The target was an NTP-binding protein from Gammaproteobacteria, or possibly one domain of it, and the binder was an antibody Fv.

Target sequence: MTKRPERAPRTIALRGDLTAREVPGRYAESLAWRRANALPVAVDLAGVGRTDSSVLALLLEWQAWAHASGTAIEFHNPPAALKTFASLSAASPLLGWPEDTPASQG

Starting antibody: VH: QVQLVESGGGSVQPGRSLRLSCEASGFTFSDYYMHWVRQPPGKGLEWVSSISTDGGTTAYADSVKGRFTISRDNARNSLYLQMNSLRLEDTAFYYCAKEDESGDFFDYYLGYWGQGTLVTVSS VL: QSVLTQPPSASGTPGQRVTISCSGSSSNIGRSDVYWYQQLPGTAPKLLIYRDDERASGVPDRFSGSRSGTSASLAISGLRSEDEADYYCAAWDFRSGSRLVFGTGTKVTVL

Co-folded model of the target and the binder:
């Protein structure tokens, strides 16, 4: 054996807009992690710009991969919009985010 | 070949301002985060600030927050650090650094550094 | 602000192995890969090690890195006079946003 599988970094940082336009590409890139069984321990979202609810499917899929391997991924510094999408979809506990107080209409 | 050239250093009294510049060449400047790192003479490295590709996201060390402002001009391939209310402890070499990434995995490090410009704050 | 702790100095004779420790916390080394920079006298730092243990291009294999828990280590085997320099570890700290932190630095002296 002369080739070693690439190891994922311990924390990755997602940057730029992360909407339905970008999510399929990020998912495709992440398949290398799954094939190598080399998931990050954390994802930093501080650099994410515009975002929409499609991101939840990506992050939840990654968390499902981690749970299947007996680990969990921490998701750090989510944009406020993404925390709101997670709360409305009841996904906050799976992403490790505090559940928001229900917003009033006003 | 990547080159980063800092300028604008000098000697100033406490409370004054300086603006540092960094001219970049040899890469597509607008594709990369940029950083300022400082080093007091004879001492260690201290990260100062970073700026995203379009300038929309910035970060600062607690020691400079509120006094220093990082900015960039992608049309001129230039990075800037506006330093206000300078203090004795801001005396340092200031390095401009280009962020790089390793492979396909979204991890980042400072791959290229300038040679630094000296800022001296003294009475 | 967070800082990674390194011994201030380390020394060896030519051919010896020198190790440099780097101690951090769960908010940085515990979650971040560790990077090592070499600063030769009078020059800017340059990258030696990324992703805990990967050598940057052109770095000899006598430089190696490792990480365990919240600590990291750089080893220089076969010490040479040209290795006399300051060495800094670095990591991302995620306690409040994403911030780069450096170690306190280690001066390596070749006796």
């Amino acid at each position: 054996m002369t080739k070693r599988p690439e190891r994922a970094p311990r924390t990755i940082a997602l940057r730029g807009d992360l909407t339905a336009r970008e999510v399929p590409g990020r998912y495709a890139e992440s398949l290398a992690w799954r094939r190598a069984n080399a998931l990050p321990v954390a994802v930093d979202l501080a650099g994410v710009g515009r975002t929409d609810s499609s991101v939840l499917a990506l992050l939840l899929e990654w968390q499902a991969w981690a749970h299947a391997s007996g680990t969990a991924i921490e998701f750090h510094n989510p944009p406020a919009a993404l925390k709101t999408f997670a709360s409305l979809s009841a996904a906050s506990p799976l992403l490790g985010w505090p559940e928001d107080t229900p917003a009033s209409q006003g | 070949q990547v080159q980063l050239v800092e300028s604008g250093g000098g000697s100033v009294q406490p409370g004054r301002s300086l603006r540092l510049s960094c001219e970049a060449s040899g890469f597509t400047f607008s594709d990369y985060y940029m950083h300022w790192v400082r080093q007091p003479p004879g001492k260690g490295l201290e990260w100062v600030s970073s700026i995203s590709t379009d300038g929309g996201t910035t970060a600062y060390a607690d020691s400079v927050k509120g006094r220093f402002t990082i900015s960039r001009d992608n049309a001129r391939n230039s990075l800037y650090l506006q330093m206000n209310s300078l203090r004795l402890e801001d005396t340092a070499f200031y390095y401009c650094a280009k962020e790089d990434e390793s492979g396909d995995f979204f991890d980042y490090y400072l791959g290229y550094w300038g040679q630094g410009t000296l800022v001296t704050v003294s009475s | 602000q967070s800082v990674l702790t390194q011994p201030p100095s380390a020394s060896g004779t030519p051919g010896q192995r020198v190790t440099i420790s780097c101690s951090g916390s769960s908010s940085n080394i515990g979650r971040s890969d560790v990077y090592w920079y070499q600063q030769l006298p009078g020059t800017a730092p340059k990258l030696l090690i990324y992703r805990d243990d990967e050598r940057a291009s052109g770095v000899p294999d006598r430089f190696s890195g490792s990480r365990s828990g919240t600590s990291a280590s750089l080893a220089i085997s076969g010490l040479r006079s040209e290795d006399e320099a300051d060495y800094y570890c670095a990591a991302w700290d995620f306690r409040s946003g994403s911030r780069l932190v450096f170690g306190t630095g280690t001066k390596v002296t070749v006796l």

Numbering runs sequentially along each chain. No binding was measured here; every structure and outcome is a prediction.

The site combined a loop-and-strand stretch from A8 to R15, a helical face bearing R26, E29, S30 and W33, and strand residues including D44 and E74. At the start, heavy-chain F106 lay against target I12, L14, R26, E29 and W33, while heavy-chain Y33, E99 and Y108 gathered around target R15. The light chain met the target mainly between R7 and T11.

## Heavy-chain F105V, light-chain D52P

Next to the starting design, our first incumbent, this variant was predicted to bind worse. F105, in CDR-H3, had rested on target W33, while D52, in CDR-L2, only grazed target R7 and R10. The variant had no reliable pose. Valine and proline both restrict the backbone, so either could have disturbed its loop.

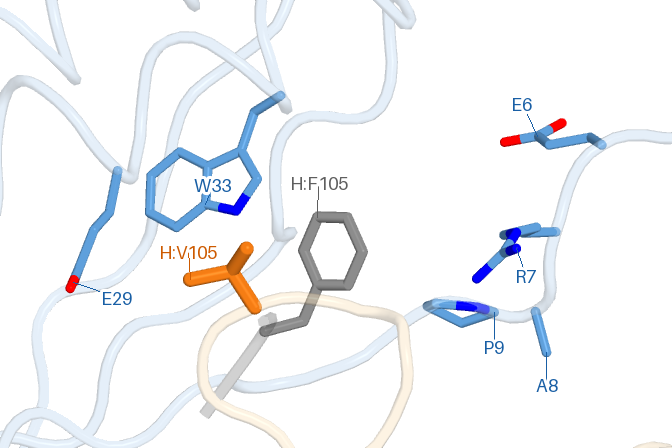
Heavy-chain F105V near target E29 and W33, with the old side chain gray, the new one orange and target residues blue. Dashes in these pictures mark polar contacts in a single prediction; the text follows the consensus of the predictions, so the two can differ.

## Light-chain S98H

The predicted verdict on S98H was a roughly neutral change. Serine at this CDR-L3 position had hydrogen-bonded to target D44. Histidine kept that bond and also leaned against the aspartate, but the extra contact apparently added little. The incumbent stayed.

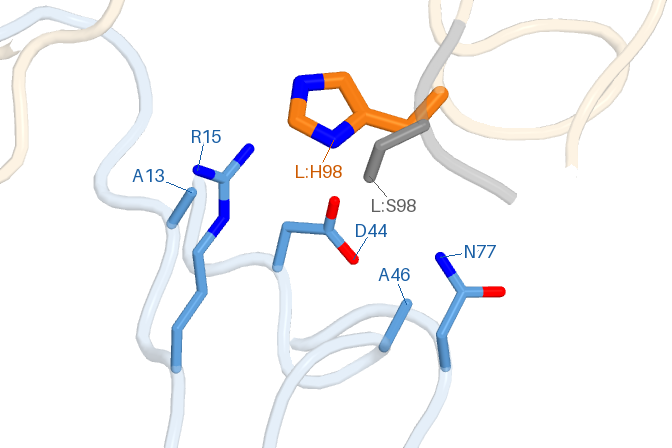
Light-chain S98H beside target D44 and A46.

## Heavy-chain Y33D and F105K

This pair was expected to leave the complex about as strong as before. In CDR-H1, D33 replaced the tyrosine's packing on target R15 with a salt bridge. K105 gave up the phenylalanine's contact with target W33, settling against R26 and hydrogen-bonding to it through the backbone. The mutations may have been individually neutral or may have cancelled out; neither was kept.

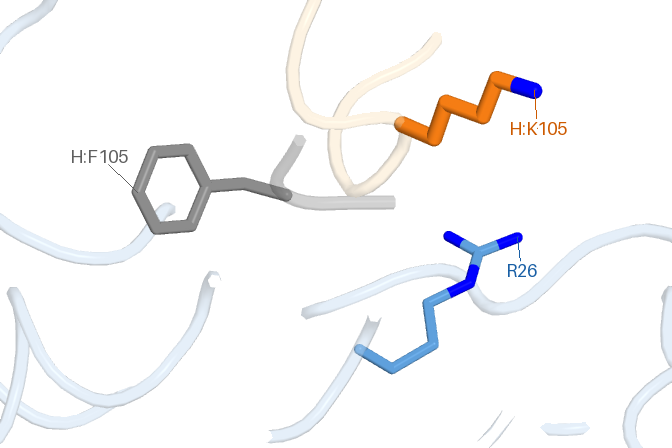
Heavy-chain F105K by target R26, with the old binder laid onto the new pose.

## Heavy-chain F105G

Compared with the incumbent, F105G was predicted to bind far better, and it took over. Packing on target W33 gave way to a backbone hydrogen bond with target R26. Lysine had made such a bond too, so the bond alone may not explain the gain. Glycine plausibly let the loop adopt a shape that side chains made awkward.

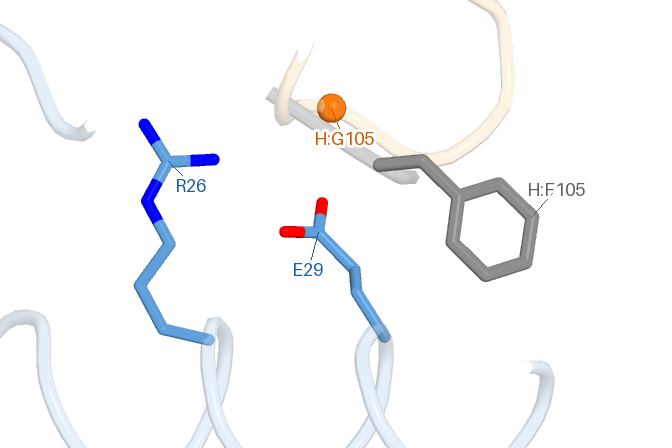
Heavy-chain F105G near target R26 and E29, with the old binder laid onto the new pose.

## Heavy-chain D107T, light-chain R31S

Together these mutations probably made a worse binder, and they were dropped. In CDR-H3, D107 had only brushed target T11, whereas threonine packed on P9. In CDR-L1, S31 preserved backbone bonding to target T11 but lost the arginine's salt bridge to E74. The bond from heavy-chain G105 to target R26 also vanished. Those losses may have outweighed new light-chain F94 contacts with target D44 and H76.

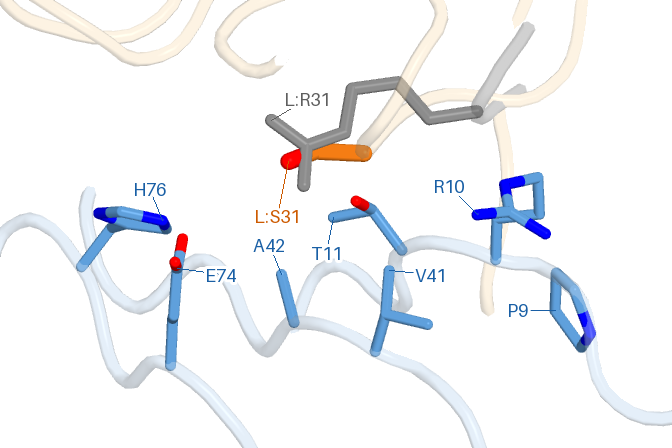
Light-chain R31S with target T11 and E74 among its neighbours.

## Heavy-chain F106I and Y108W

These CDR-H3 mutations were expected to weaken the complex greatly. F106 had nestled among five target residues and bonded backbone to backbone with A13, while Y108 lay against target A13 and R15. No dependable pose emerged. Isoleucine may have underfilled the phenylalanine's space, or tryptophan crowded the tyrosine's.

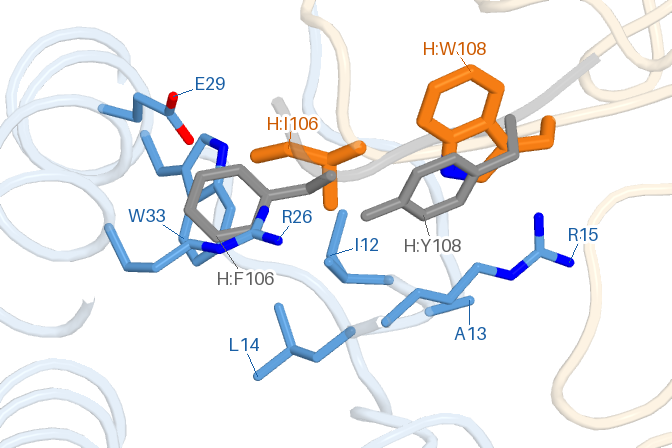
Heavy-chain F106I and Y108W with target I12 through R15, R26, E29 and W33.

## Heavy-chain D104L, light-chain F94Y

Against the incumbent, this variant was modelled as a weaker binder. D104 had hardly met the target, but leucine reached I12, L14, R26, E29, W33 and W62, much of it the patch that heavy-chain F106 occupied in the incumbent. In CDR-L3, Y94 lay on target A46 and G47 instead of T11. The pose shifted, breaking the bond from heavy-chain G105 to target R26 and a salt bridge from light-chain D53 to target R7. The new hydrophobic contact seemingly did not pay for the rearrangement.

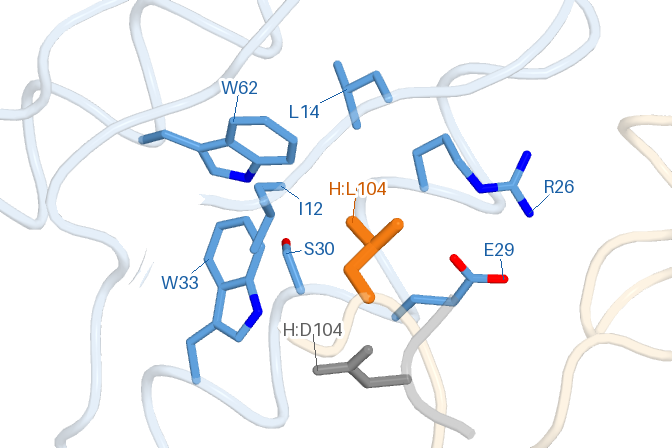
Heavy-chain D104L among target I12, L14, W33 and W62.

## Heavy-chain D104P, light-chain F94A

The prediction for this pair was a much worse binder. D104 had skimmed target E29 and W33, and F94 had covered target T11; the variant could not be placed with confidence. Proline may have constrained CDR-H3, while alanine removed an aromatic surface, but their effects could not be separated.

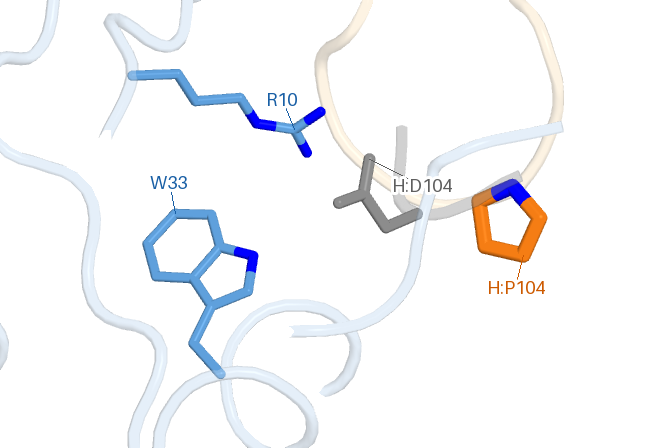
Heavy-chain D104P with target R10 and W33.

## Heavy-chain D107T, light-chain R51Q

This combination was expected to strengthen the complex, and it became the incumbent. T107 now hydrogen-bonded to target R10 and packed on I12, suiting threonine's mix of hydroxyl and methyl groups. In CDR-L2, Q51 lost the arginine's backbone bond to target R7 and only grazed R10. Light-chain D53 also lost its salt bridge to target R7.

Removing a positive charge near target arginines may have helped. Since D107T had also appeared in a weaker variant, the credit belonged to the pair.

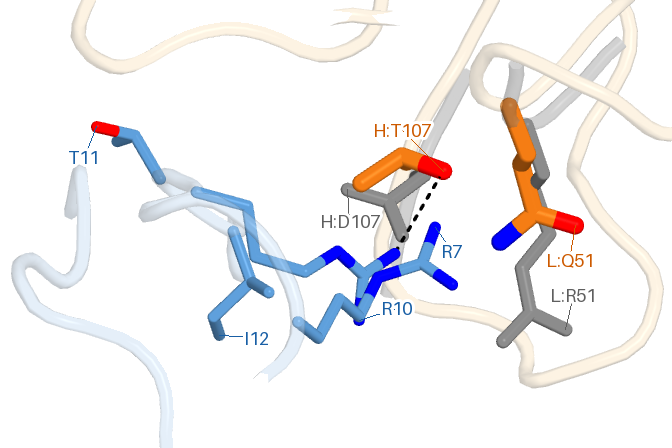
Heavy-chain D107T and light-chain R51Q with target R7, R10, T11 and I12.

## Heavy-chain L110A, light-chain W92S

Beside the new incumbent, this variant was predicted to bind far worse. Position 110, in CDR-H3, had no lasting target contact with either side chain. W92, in CDR-L3, had barely reached target R15, and serine made no stable contact. Yet the pose moved and heavy-chain T107 lost its bond to target R10, suggesting an indirect effect on the loops.

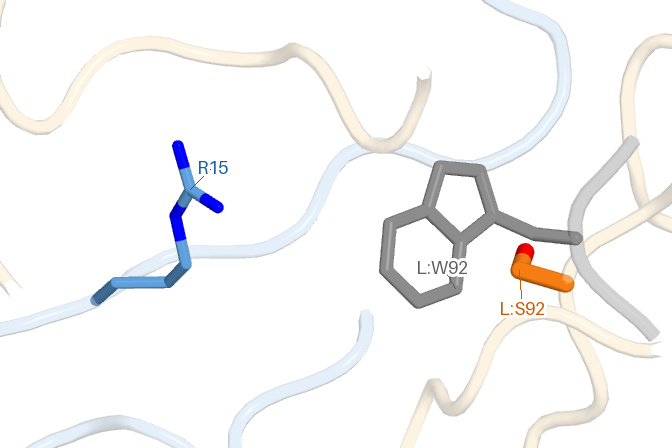
Light-chain W92S near target R15.

## Heavy-chain D104Q, light-chain R31F

These two mutations probably made a far worse binder. In the incumbent, D104 formed a salt bridge with target R10, which neutral glutamine could not replace. F31 spread over target V41, A42, E74 and H76 but forfeited the salt bridge to E74. The pose shifted, and heavy-chain G105 and T107 lost their hydrogen bonds. Added packing appeared a poor substitute for two charge pairs.

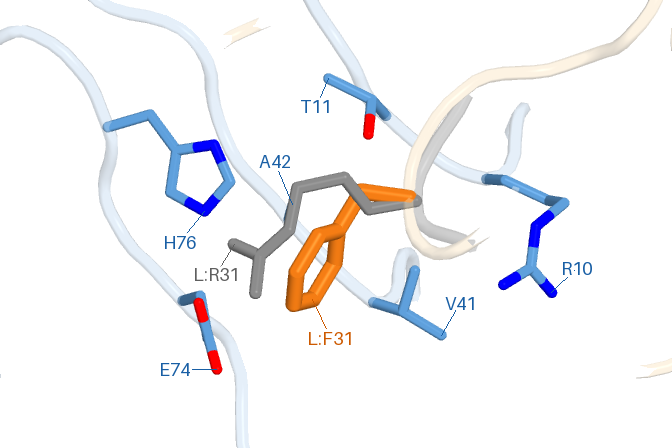
Light-chain R31F near target V41, A42, E74 and H76, with the old binder laid onto the new pose.

## Heavy-chain E99D

E99D was expected to weaken the complex sharply. The glutamate, at the base of CDR-H3, had formed a salt bridge with target R15; with aspartate there was no trustworthy pose. The charge was unchanged and the side chain just one carbon shorter, so reach probably mattered.

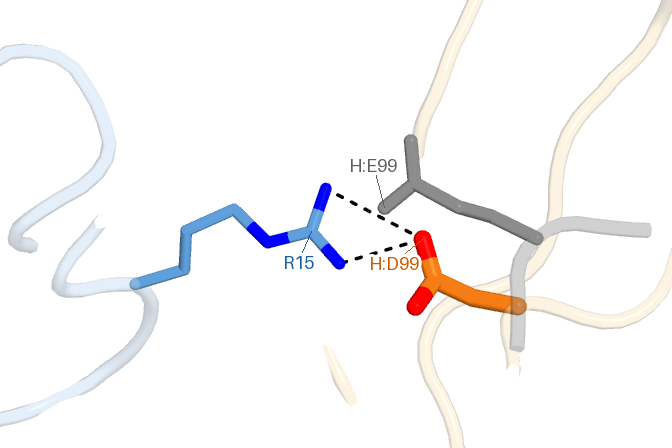
Heavy-chain E99D with target R15.

## Light-chain W92S

On its own, W92S was computed to bind far worse than the incumbent. The faint contact with target R15 disappeared and the pose shifted, pulling heavy-chain D104 and T107 off target R10. This mutation was therefore enough to account for the earlier drop alongside L110A. The tryptophan probably supported the neighbouring loops, since its direct contact explained little.

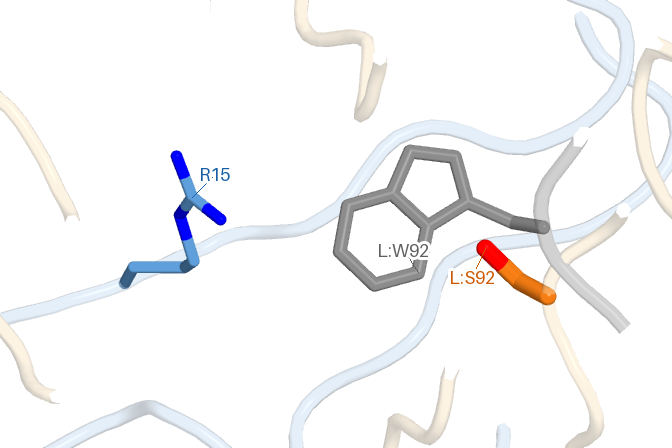
Light-chain W92S on its own, with target R15.

## Light-chain R31G and W92I

The forecast here was a much poorer binder. G31 retained a backbone bond to target T11 but lost the salt bridge to E74, and I92 made no lasting target contact. In the displaced pose, heavy-chain D104 let go of target R10, and G105 of target R26. Isoleucine may have been too small to replace tryptophan, though R31G clouded that reading.

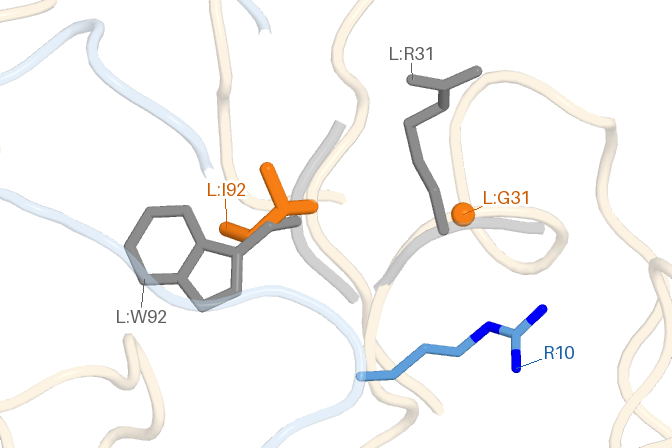
Light-chain R31G and W92I with target R10, the old binder laid onto the new pose.

## Heavy-chain G103S and L110A

This pair was expected to strengthen the complex, and it replaced the incumbent. Neither CDR-H3 position held a steady target contact before or after, so the contacts did not explain the gain. A change in the loop's preferred shape was possible, but neither mutation was tried alone.

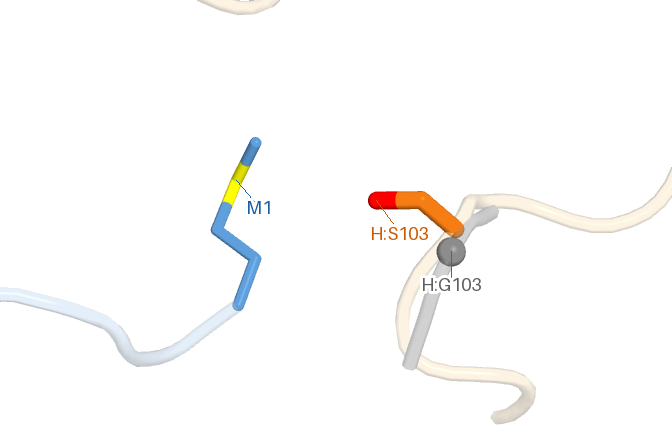
Heavy-chain G103S with target M1.

## What the target wants

The best design carried heavy-chain G103S, F105G, D107T and L110A with light-chain R51Q, and was predicted to bind far better than the start.

Final antibody: VH: QVQLVESGGGSVQPGRSLRLSCEASGFTFSDYYMHWVRQPPGKGLEWVSSISTDGGTTAYADSVKGRFTISRDNARNSLYLQMNSLRLEDTAFYYCAKEDESSDGFTYYAGYWGQGTLVTVSS VL: QSVLTQPPSASGTPGQRVTISCSGSSSNIGRSDVYWYQQLPGTAPKLLIYQDDERASGVPDRFSGSRSGTSASLAISGLRSEDEADYYCAAWDFRSGSRLVFGTGTKVTVL

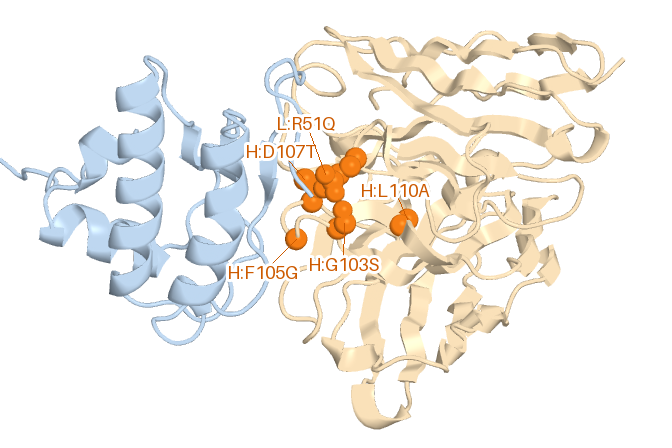
The final complex, with the target pale blue, the binder pale orange and side chains that differ from the start as orange spheres.

In the heavy chain, the predictions favored glycine at 105, the clearest single gain, beside an aromatic F106 lying between the target's strand and helix. Target R15 was served by the long acidic side chain of E99, flanked by Y33 and Y108. Target R10 was held by acidic D104 and small, polar T107, the latter favored together with a neutral light-chain Q51.

In the light chain, the favored design kept acidic D33 against target R10, positive R31 pairing with target E74 and backbone-bonding to T11, and aromatic F94 on T11. Position 98 accepted either serine or histidine as a hydrogen-bond partner for target D44.

The predictions argued most directly against shortening heavy-chain E99 or shrinking light-chain W92, however slight the latter's target contact. On the weaker evidence of paired mutations, they also discouraged replacing heavy-chain F106 and Y108, or trading the charges of heavy-chain D104 and light-chain R31 for extra packing.